Interviewer: Which surface does this nanobody cover on its target, a DUF2493 domain-containing protein? Here are the sequences, each numbered sequentially rather than by an antibody scheme.

Target: MQRRDDAPAPIAPLLPTEAQQRAARLAGGHVVIVTGGRDYQDRERVFAALDKAHARKRITLLVHGCCLDKKTGEMIGADRWAHEWAEARGVKPEPHPANWELWGKSAGPMRNSQMARAGAHGCIAFPGGSGTANMIRNAEHHNIPVWRPFG

Starting binder: QVQLQESGGGLVQPGGSLRLSCAASGFISINPIMGWFRQAPGKEREFVAASDSTGTVTNYADSVKGRFTISTDNAKNTVYLQMNSLNSGDTAVYYCAAEETILLPRGGVKQILYWGQGTQVTVSS

The predicted pose of the binder on its target:
């Protein structure tokens, strides 16, 4: 019986796991998810709530679902106002569009699951429908505190 | 380099079952969405099933609903397709797909779609 003489190859550095990426993200600042209705039109209330949260603890990354109008392709609803707030206040936005064409009806819920699993310190939820409720459930499942400033 | 490796295809009698597996190798940022598509000869590729990385959110094509079940092992970046009550209309090459979401340094995301090489499923009457 003959054994191979194999010198071990150098092990390439391991890239971070999902859990390590989440931990680094949470250690690197204050990450906040925004959710709310695609028809939520009260920009002033979104700005006021985010300003209040930002004053209490500086938000460094503002995460949202990048809800797009099917006809125009433009960002709409609470996601739009949160994105505009981030730009106006010099906070880094992180939009997460759903790929409805590829994945179908569940693309939104799958994107919401991705957002929660990526990690956040908090979630601010504005009034909305079933998509908003789904995002809230995902945040709660991952022990992300949810604040509903307007119920 | 991300690669998707399908396995579990083969020849099966009508009414039979097969379980397909798709393992991702390489690095996938932010828990990918994974799923299955299929293409029969002379037909366009069609959606079969998709899942988030936890297996909690799923979607199925109407033609397979109730017969096929998608599941995941997120610790291994692997997605499975349990195919029951197979019929001749299920004969196709089955492709695994994954969508990786990459966080950009200035904010935003980039989404990259990966495809496997395919595995043949043949339901022989």
């Amino acid at each position: 019986m003959q054994r191979r003489d194999d010198a071990p190859a150098p092990i390439a550095p391991l890239l971070p796991t999902e859990a390590q990426q989440r931990a680094a993200r949470l250690a690197g600042g204050h990450v906040v998810i925004v959710t709310g209705g695609r028809d939520y039109q009260d920009r002033e209330r979104v700005f006021a709530a985010l300003d209040k949260a930002h004053a209490r603890k500086r938000i460094t990354l503002l995460v949202h679902g990048c809800c797009l109008d099917k006809k125009t392709g433009e960002m709409i609803g609470a996601d739009r106002w949160a994105h505009e707030w981030a730009e106006a206040r010099g906070v880094k936005p992180e939009p997460h569009p759903a790929n409805w064409e590829l994945w179908g009806k569940s693309a939104g819920p799958m994107r919401n699951s991705q957002m929660a699993r990526a990690g956040a310190h908090g979630c601010i939820a504005f009034p909305g429908g079933s998509g908003t409720a789904n995002m809230i459930r995902n945040a709660e499942h991952h022990n992300i505190p949810v604040w509903r400033p307007f119920g | 380099q991300v690669q998707l490796q399908e396995s579990g295809g083969g020849l099966v009698q009508p009414g039979g079952s097969l379980r397909l597996s798709c393992a991702a190798s390489g690095f996938i940022s932010i828990n990918p969405i994974m799923g299955w598509f299929r293409q029969a000869p002379g037909k366009e590729r069609e959606f079969v099933a998709a899942s988030d990385s936890t297996g909690t959110v799923t979607n199925y094509a109407d033609s397979v609903k109730g017969r096929f079940t998608i599941s995941t092992d997120n610790a291994k970046n692997t997605v499975y397709l349990q195919m029951n009550s197979l019929n001749s209309g299920d004969t196709a090459v089955y492709y695994c797909a994954a969508e990786e979401t990459i966080l950009l340094p200035r904010g935003g995301v980039k989404q990259i779609l990966y495809w496997g090489q395919g595995t043949q499923v043949t339901v022989s009457s």

Designer: Mostly a helical patch carrying the target's L102, W103, M110, Q114 and R117. CDR1 and CDR2 lie across it, while CDR3 reaches the strand and loop from K92 to N99. All structures and binding effects here are computed from modelled interfaces, not measured.

Interviewer: Does P105->I, in CDR3, weaken or strengthen binding?

Designer: Neither; predicted binding is steady. Both residues hydrogen-bond to the target's K92 through their backbone, which may make the side chain unimportant. Proline stays.

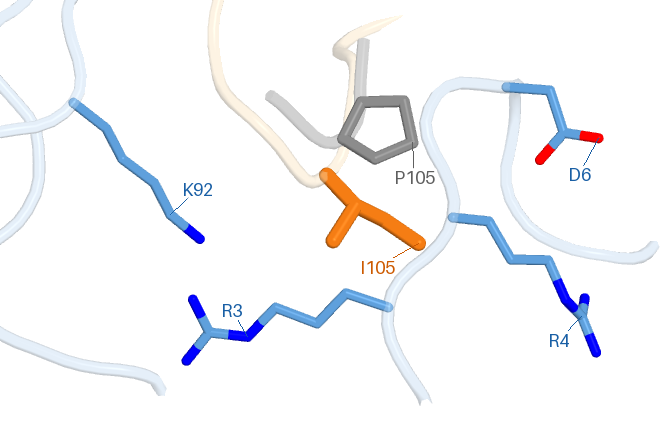
P105->I near the target's R3, R4, D6 and K92, with the old side chain gray, the new one orange and target residues blue. Dashes in these pictures mark polar contacts in a single prediction; the text goes by what most predictions agree on, which may be fewer bonds.

Interviewer: How does P32->Y, in CDR1, alter the interaction?

Designer: The predicted interaction is enhanced, and this variant becomes the incumbent. The contacts don't explain it: both residues only graze the target's Q114, and although the binder's N59 gains packing on K105, other contacts with Q114 and M110 disappear. Removing proline may free the loop's backbone.

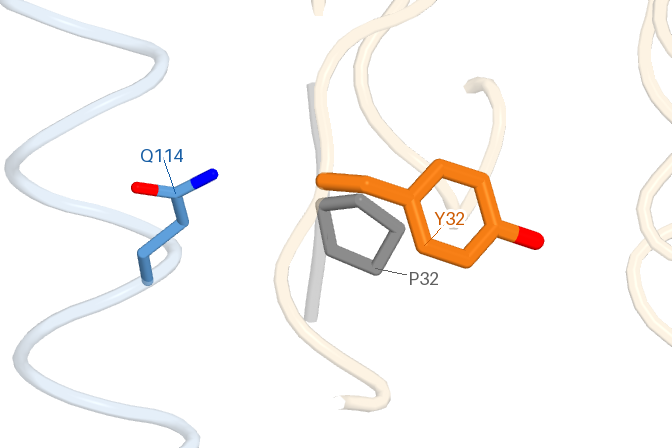
P32->Y beside the target's Q114.

Interviewer: Does N31->L, next door, retain, exceed or fall short of the incumbent's binding?

Designer: It exceeds it in the prediction and is carried forward. Asparagine hardly reaches the target's Q114 and R117 in the incumbent, whereas leucine packs against both. Their polar tips sit on hydrocarbon stems, which probably suit a nonpolar partner.

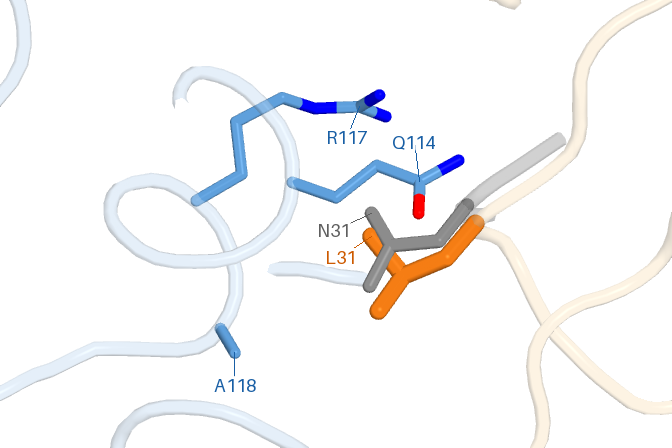
N31->L with the target's Q114, R117 and A118.

Interviewer: With Y32->P and P105->V together, would the binder lose grip?

Designer: Yes, its predicted grip loosens greatly, so both are dropped. Proline still grazes the target's Q114, and valine gives up a faint touch on K92. The binder's I33 gains packing on Q114, but L31 comes off Q114 and R117, and I30 loses its backbone hydrogen bond to R117. I suspect proline distorts CDR1, though valine could contribute.

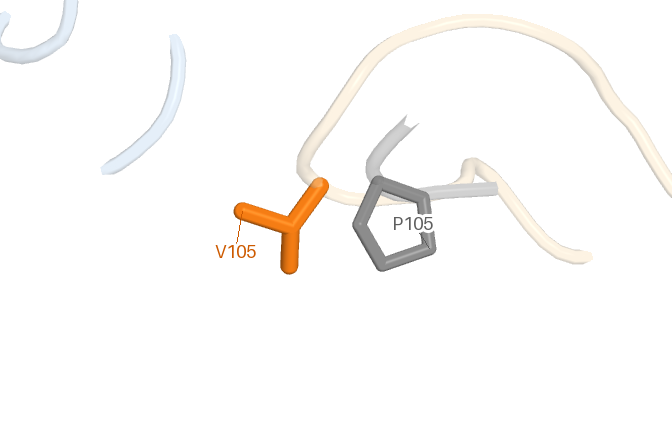
P105->V, with no target residue close enough to draw.

Interviewer: After Y32->H and N59->E, how well does it bind?

Designer: Probably about as well as before, so the incumbent stands. Histidine skims the target's Q114 as tyrosine does. In CDR2, glutamate keeps the packing on K105 and S106 and trades a hydrogen bond to the W103 backbone for one to S106, possibly an even exchange.

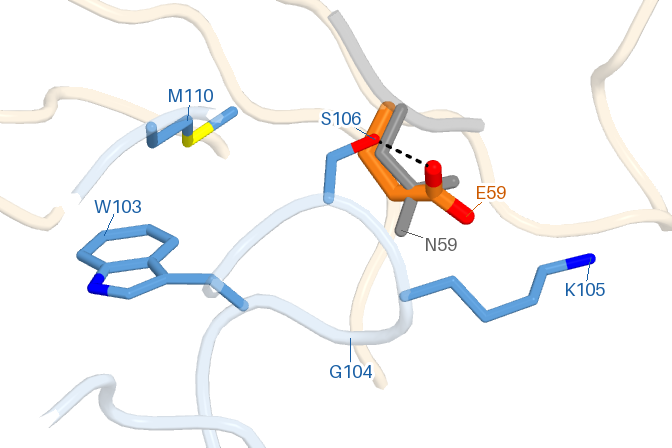
N59->E among the target's W103, K105, S106 and M110.

Interviewer: Does I28->T leave binding better or worse?

Designer: Neither; predicted binding looks about equal. This CDR1 isoleucine only brushes the target's L15, and threonine makes no lasting contact, so there seems little to lose. It isn't adopted.

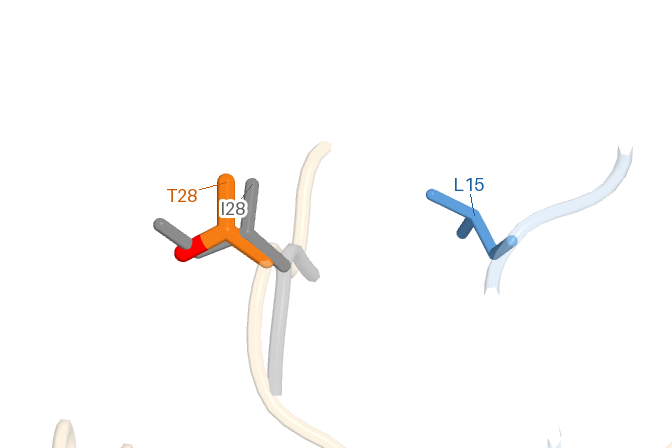
I28->T near the target's L15.

Interviewer: Do L31->N and V57->T together weaken or strengthen binding?

Designer: They weaken it in the model, and neither is kept. Asparagine packs on the target's Q114 but not R117, and the binder's I30 loses its backbone bond to R117. In CDR2, threonine keeps M110 but loses P109. Both substitutions put polar groups where nonpolar ones were packing, so either could be costly.

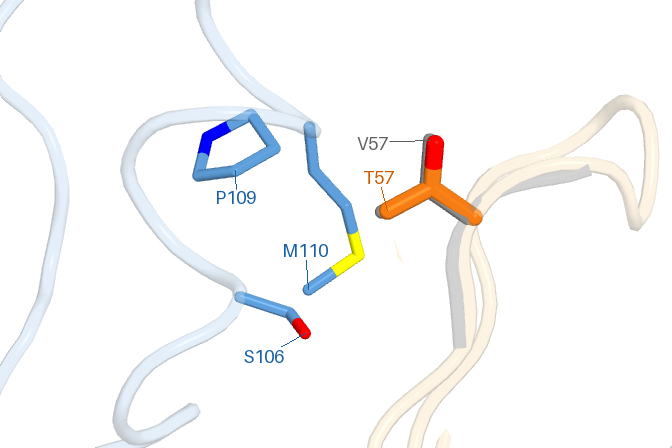
V57->T by the target's S106, P109 and M110.

Interviewer: What does G107->D, in CDR3, do to the interaction?

Designer: It leaves the predicted interaction unaltered. Glycine lightly touches the target's L61, K92 and P93, and aspartate only K92, forming no salt bridge. The binder's R106 gains a backbone hydrogen bond to K92, without evident benefit. Glycine stays.

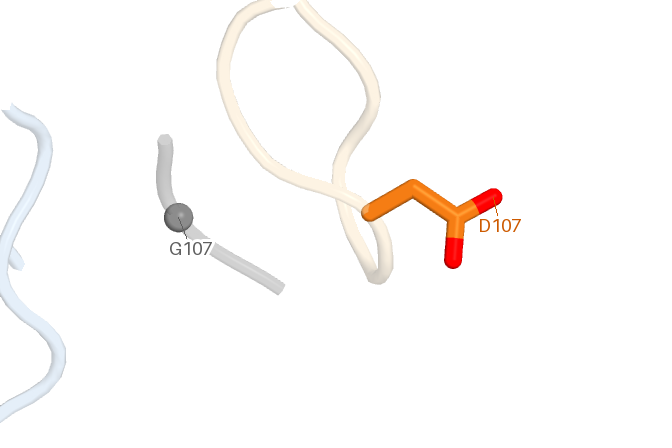
G107->D, with the old binder laid onto the new pose and no target residue close enough to draw.

Interviewer: Does Y32->V retain, exceed or fall short of the incumbent's binding?

Designer: It is predicted to retain it, though tyrosine stays. Valine also just skims the target's Q114, and the binder's I30 loses its backbone bond to R117 at no apparent cost. The ring looks dispensable, suggesting that the earlier gain comes from removing proline.

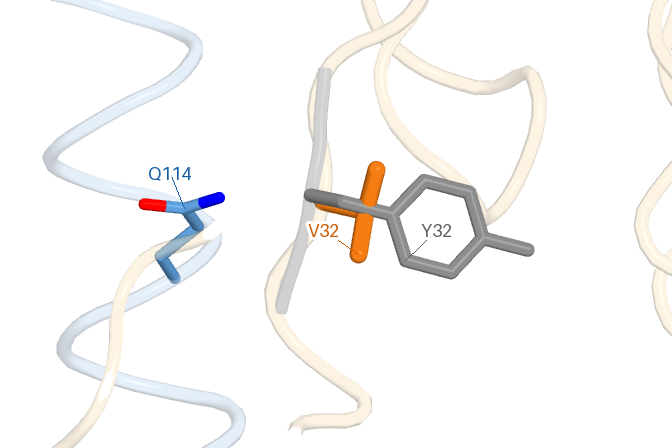
Y32->V beside the target's Q114.

Interviewer: Would E99->R, in CDR3, cost the binder grip?

Designer: Yes, the modelled grip loosens sharply, and glutamate stays. It hydrogen-bonds to the target's N99 and W103, while arginine keeps only the packing on W103. The binder's Q111 also comes off P97, though G108 gains a backbone bond to E94. Tryptophan's ring NH needs an acceptor, and arginine, a bulkier donor of opposite charge, probably cannot fill that role.

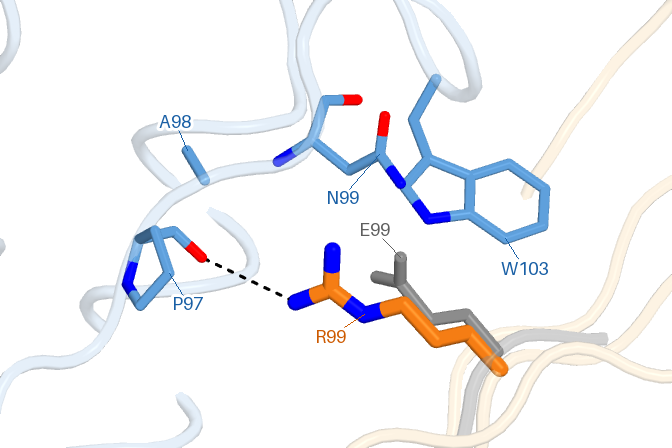
E99->R with the target's P97, N99 and W103.

Interviewer: After I30->Y and V57->I, how well does it bind?

Designer: Probably better than before, making this the new incumbent. Tyrosine keeps isoleucine's packing on the target's E18 and its backbone bond to R117, then adds packing on Q21 and R117 and a hydrogen bond to R117's backbone. A long ring with a hydroxyl seems suited to bridging these helical residues. I57 covers P109 and M110 as valine does, and the binder's G108 gains a backbone bond to E94. Tyrosine's contacts change more, but I can't apportion the credit.

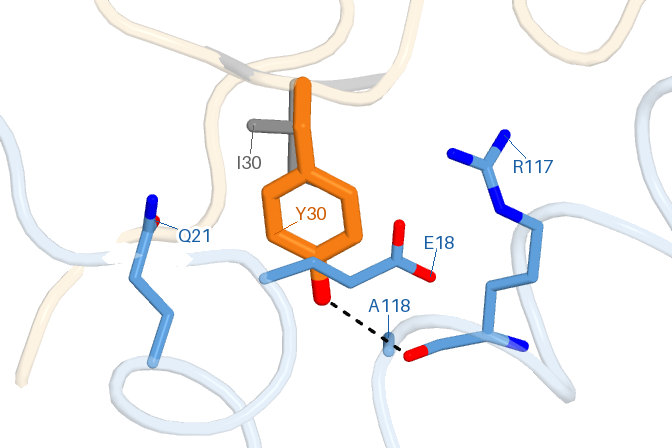
I30->Y among the target's E18, Q21, R117 and A118.

Interviewer: Do L31->N and I57->V leave binding better or worse?

Designer: Worse, by prediction, so both are set aside. Valine keeps the target's P109 and M110. Asparagine still packs on Q114 and swaps packing on R117 for a hydrogen bond, but the binder's Y30 loses all contact with R117. Leucine may help seat its neighbour there, although this pair doesn't isolate it.

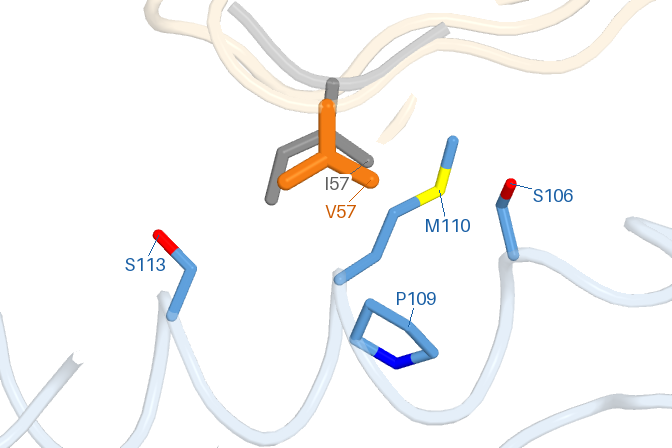
I57->V by the target's S106, P109, M110 and S113.

Interviewer: Does V109->N, in CDR3, weaken or strengthen binding?

Designer: Neither; computed binding holds steady. Valine packs on the target's E94 and H96, whereas asparagine hydrogen-bonds to H96 and the P95 backbone. The binder's Q111 loses its bond to P97. This edge apparently accepts either chemistry, and valine remains.

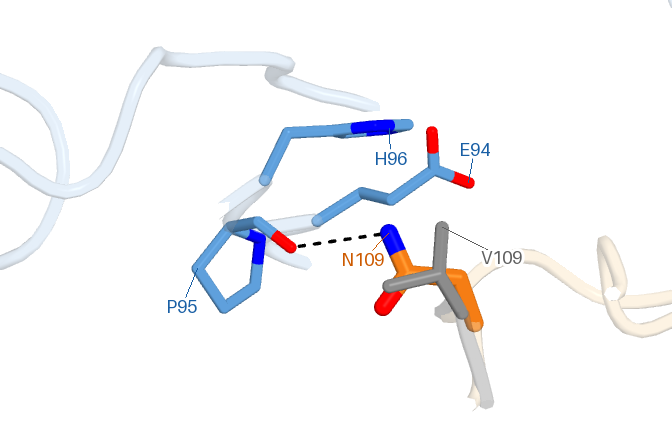
V109->N with the target's E94, P95 and H96.

Interviewer: How does G108->L alter the interaction?

Designer: The modelled interaction is essentially unaltered. Glycine's backbone bond to the target's E94 goes, and leucine finds no stable partner. The binder's R106 gains packing on K92 while its L103 leaves A118, so the loop may simply resettle. Glycine is kept.

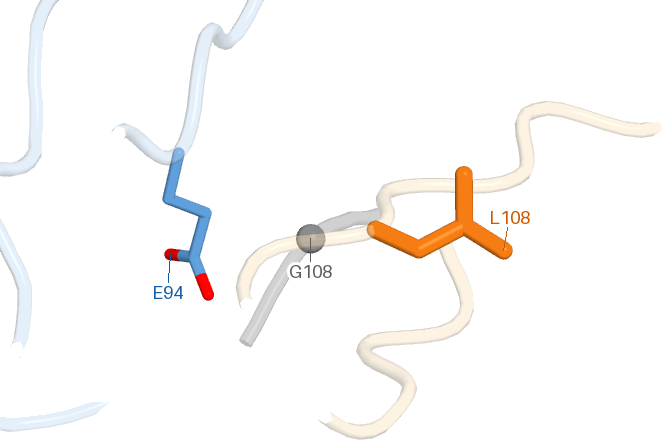
G108->L near the target's E94.

Interviewer: Does Q111->I retain, exceed or fall short of the incumbent's binding?

Designer: It retains it in the prediction, and glutamine stays. Isoleucine still packs on the target's P97 but cannot hydrogen-bond to its backbone. The binder's E99 also loses its bond to the target's N99, which suggests that its bond to W103 matters more.

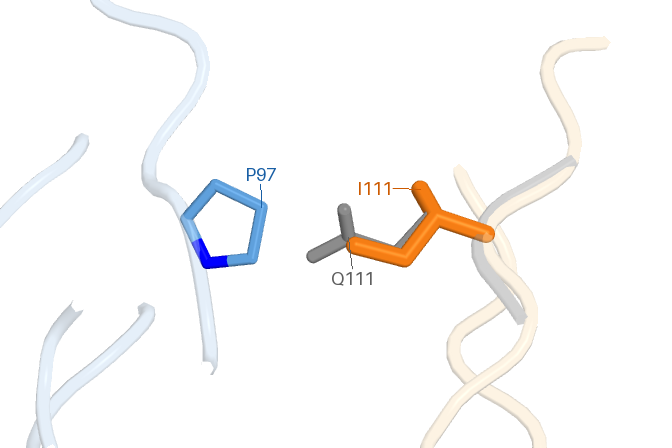
Q111->I against the target's P97.

Interviewer: With Y30->I and L103->P, would the binder lose grip?

Designer: Yes, its predicted grip loosens, and neither is kept. Isoleucine holds the target's E18 but gives up Q21 and R117. In CDR3, proline loses leucine's packing on A118 and only brushes E94. Either loss could matter, and proline may also restrict the loop.

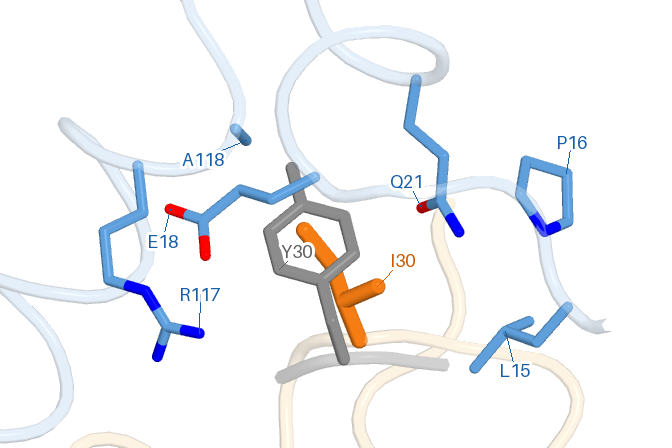
Y30->I with the target's E18, Q21, R117 and A118.

Interviewer: Which design comes out best overall?

Designer: The one carrying I30->Y, N31->L, P32->Y and V57->I. It is predicted to bind far better than the start, with a confidently modelled interface.

Its sequence: QVQLQESGGGLVQPGGSLRLSCAASGFISYLYIMGWFRQAPGKEREFVAASDSTGTITNYADSVKGRFTISTDNAKNTVYLQMNSLNSGDTAVYYCAAEETILLPRGGVKQILYWGQGTQVTVSS

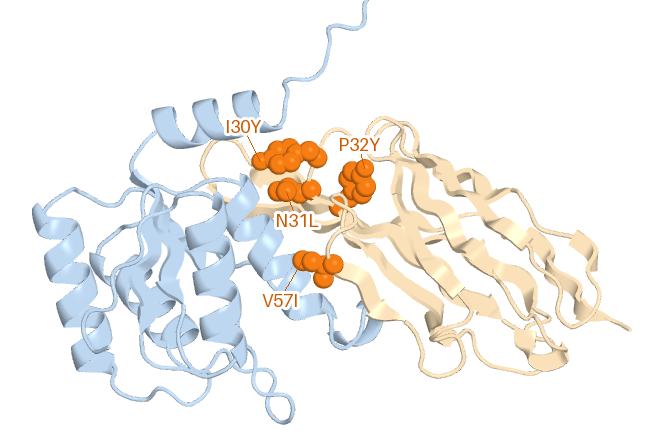
The whole final complex, with the target pale blue, the binder pale orange and side chains that differ from the start as orange spheres.

Interviewer: What does this target want from a binder?

Designer: The predictions favor a hydrogen-bond acceptor at binder position 99, where glutamate meets the target's W103 and N99. Around it, the binder's I33, F37, F47, A50, L113 and W115 cover the target's L102 and W103, though no variant tests them.

They also favor nonpolar leucine at 31, against the target's Q114 and R117. Tyrosine at 30, spanning E18, Q21 and R117, and isoleucine at 57, on P109 and M110, are favored as a pair. Binder positions 28, 105, 107, 108, 109 and 111 each tolerate the substitution tried alone there, and 32 accepts tyrosine or valine. Avoid arginine at 99, proline at 32 and asparagine at 31, and be wary of changes that pull CDR1 off the target's R117.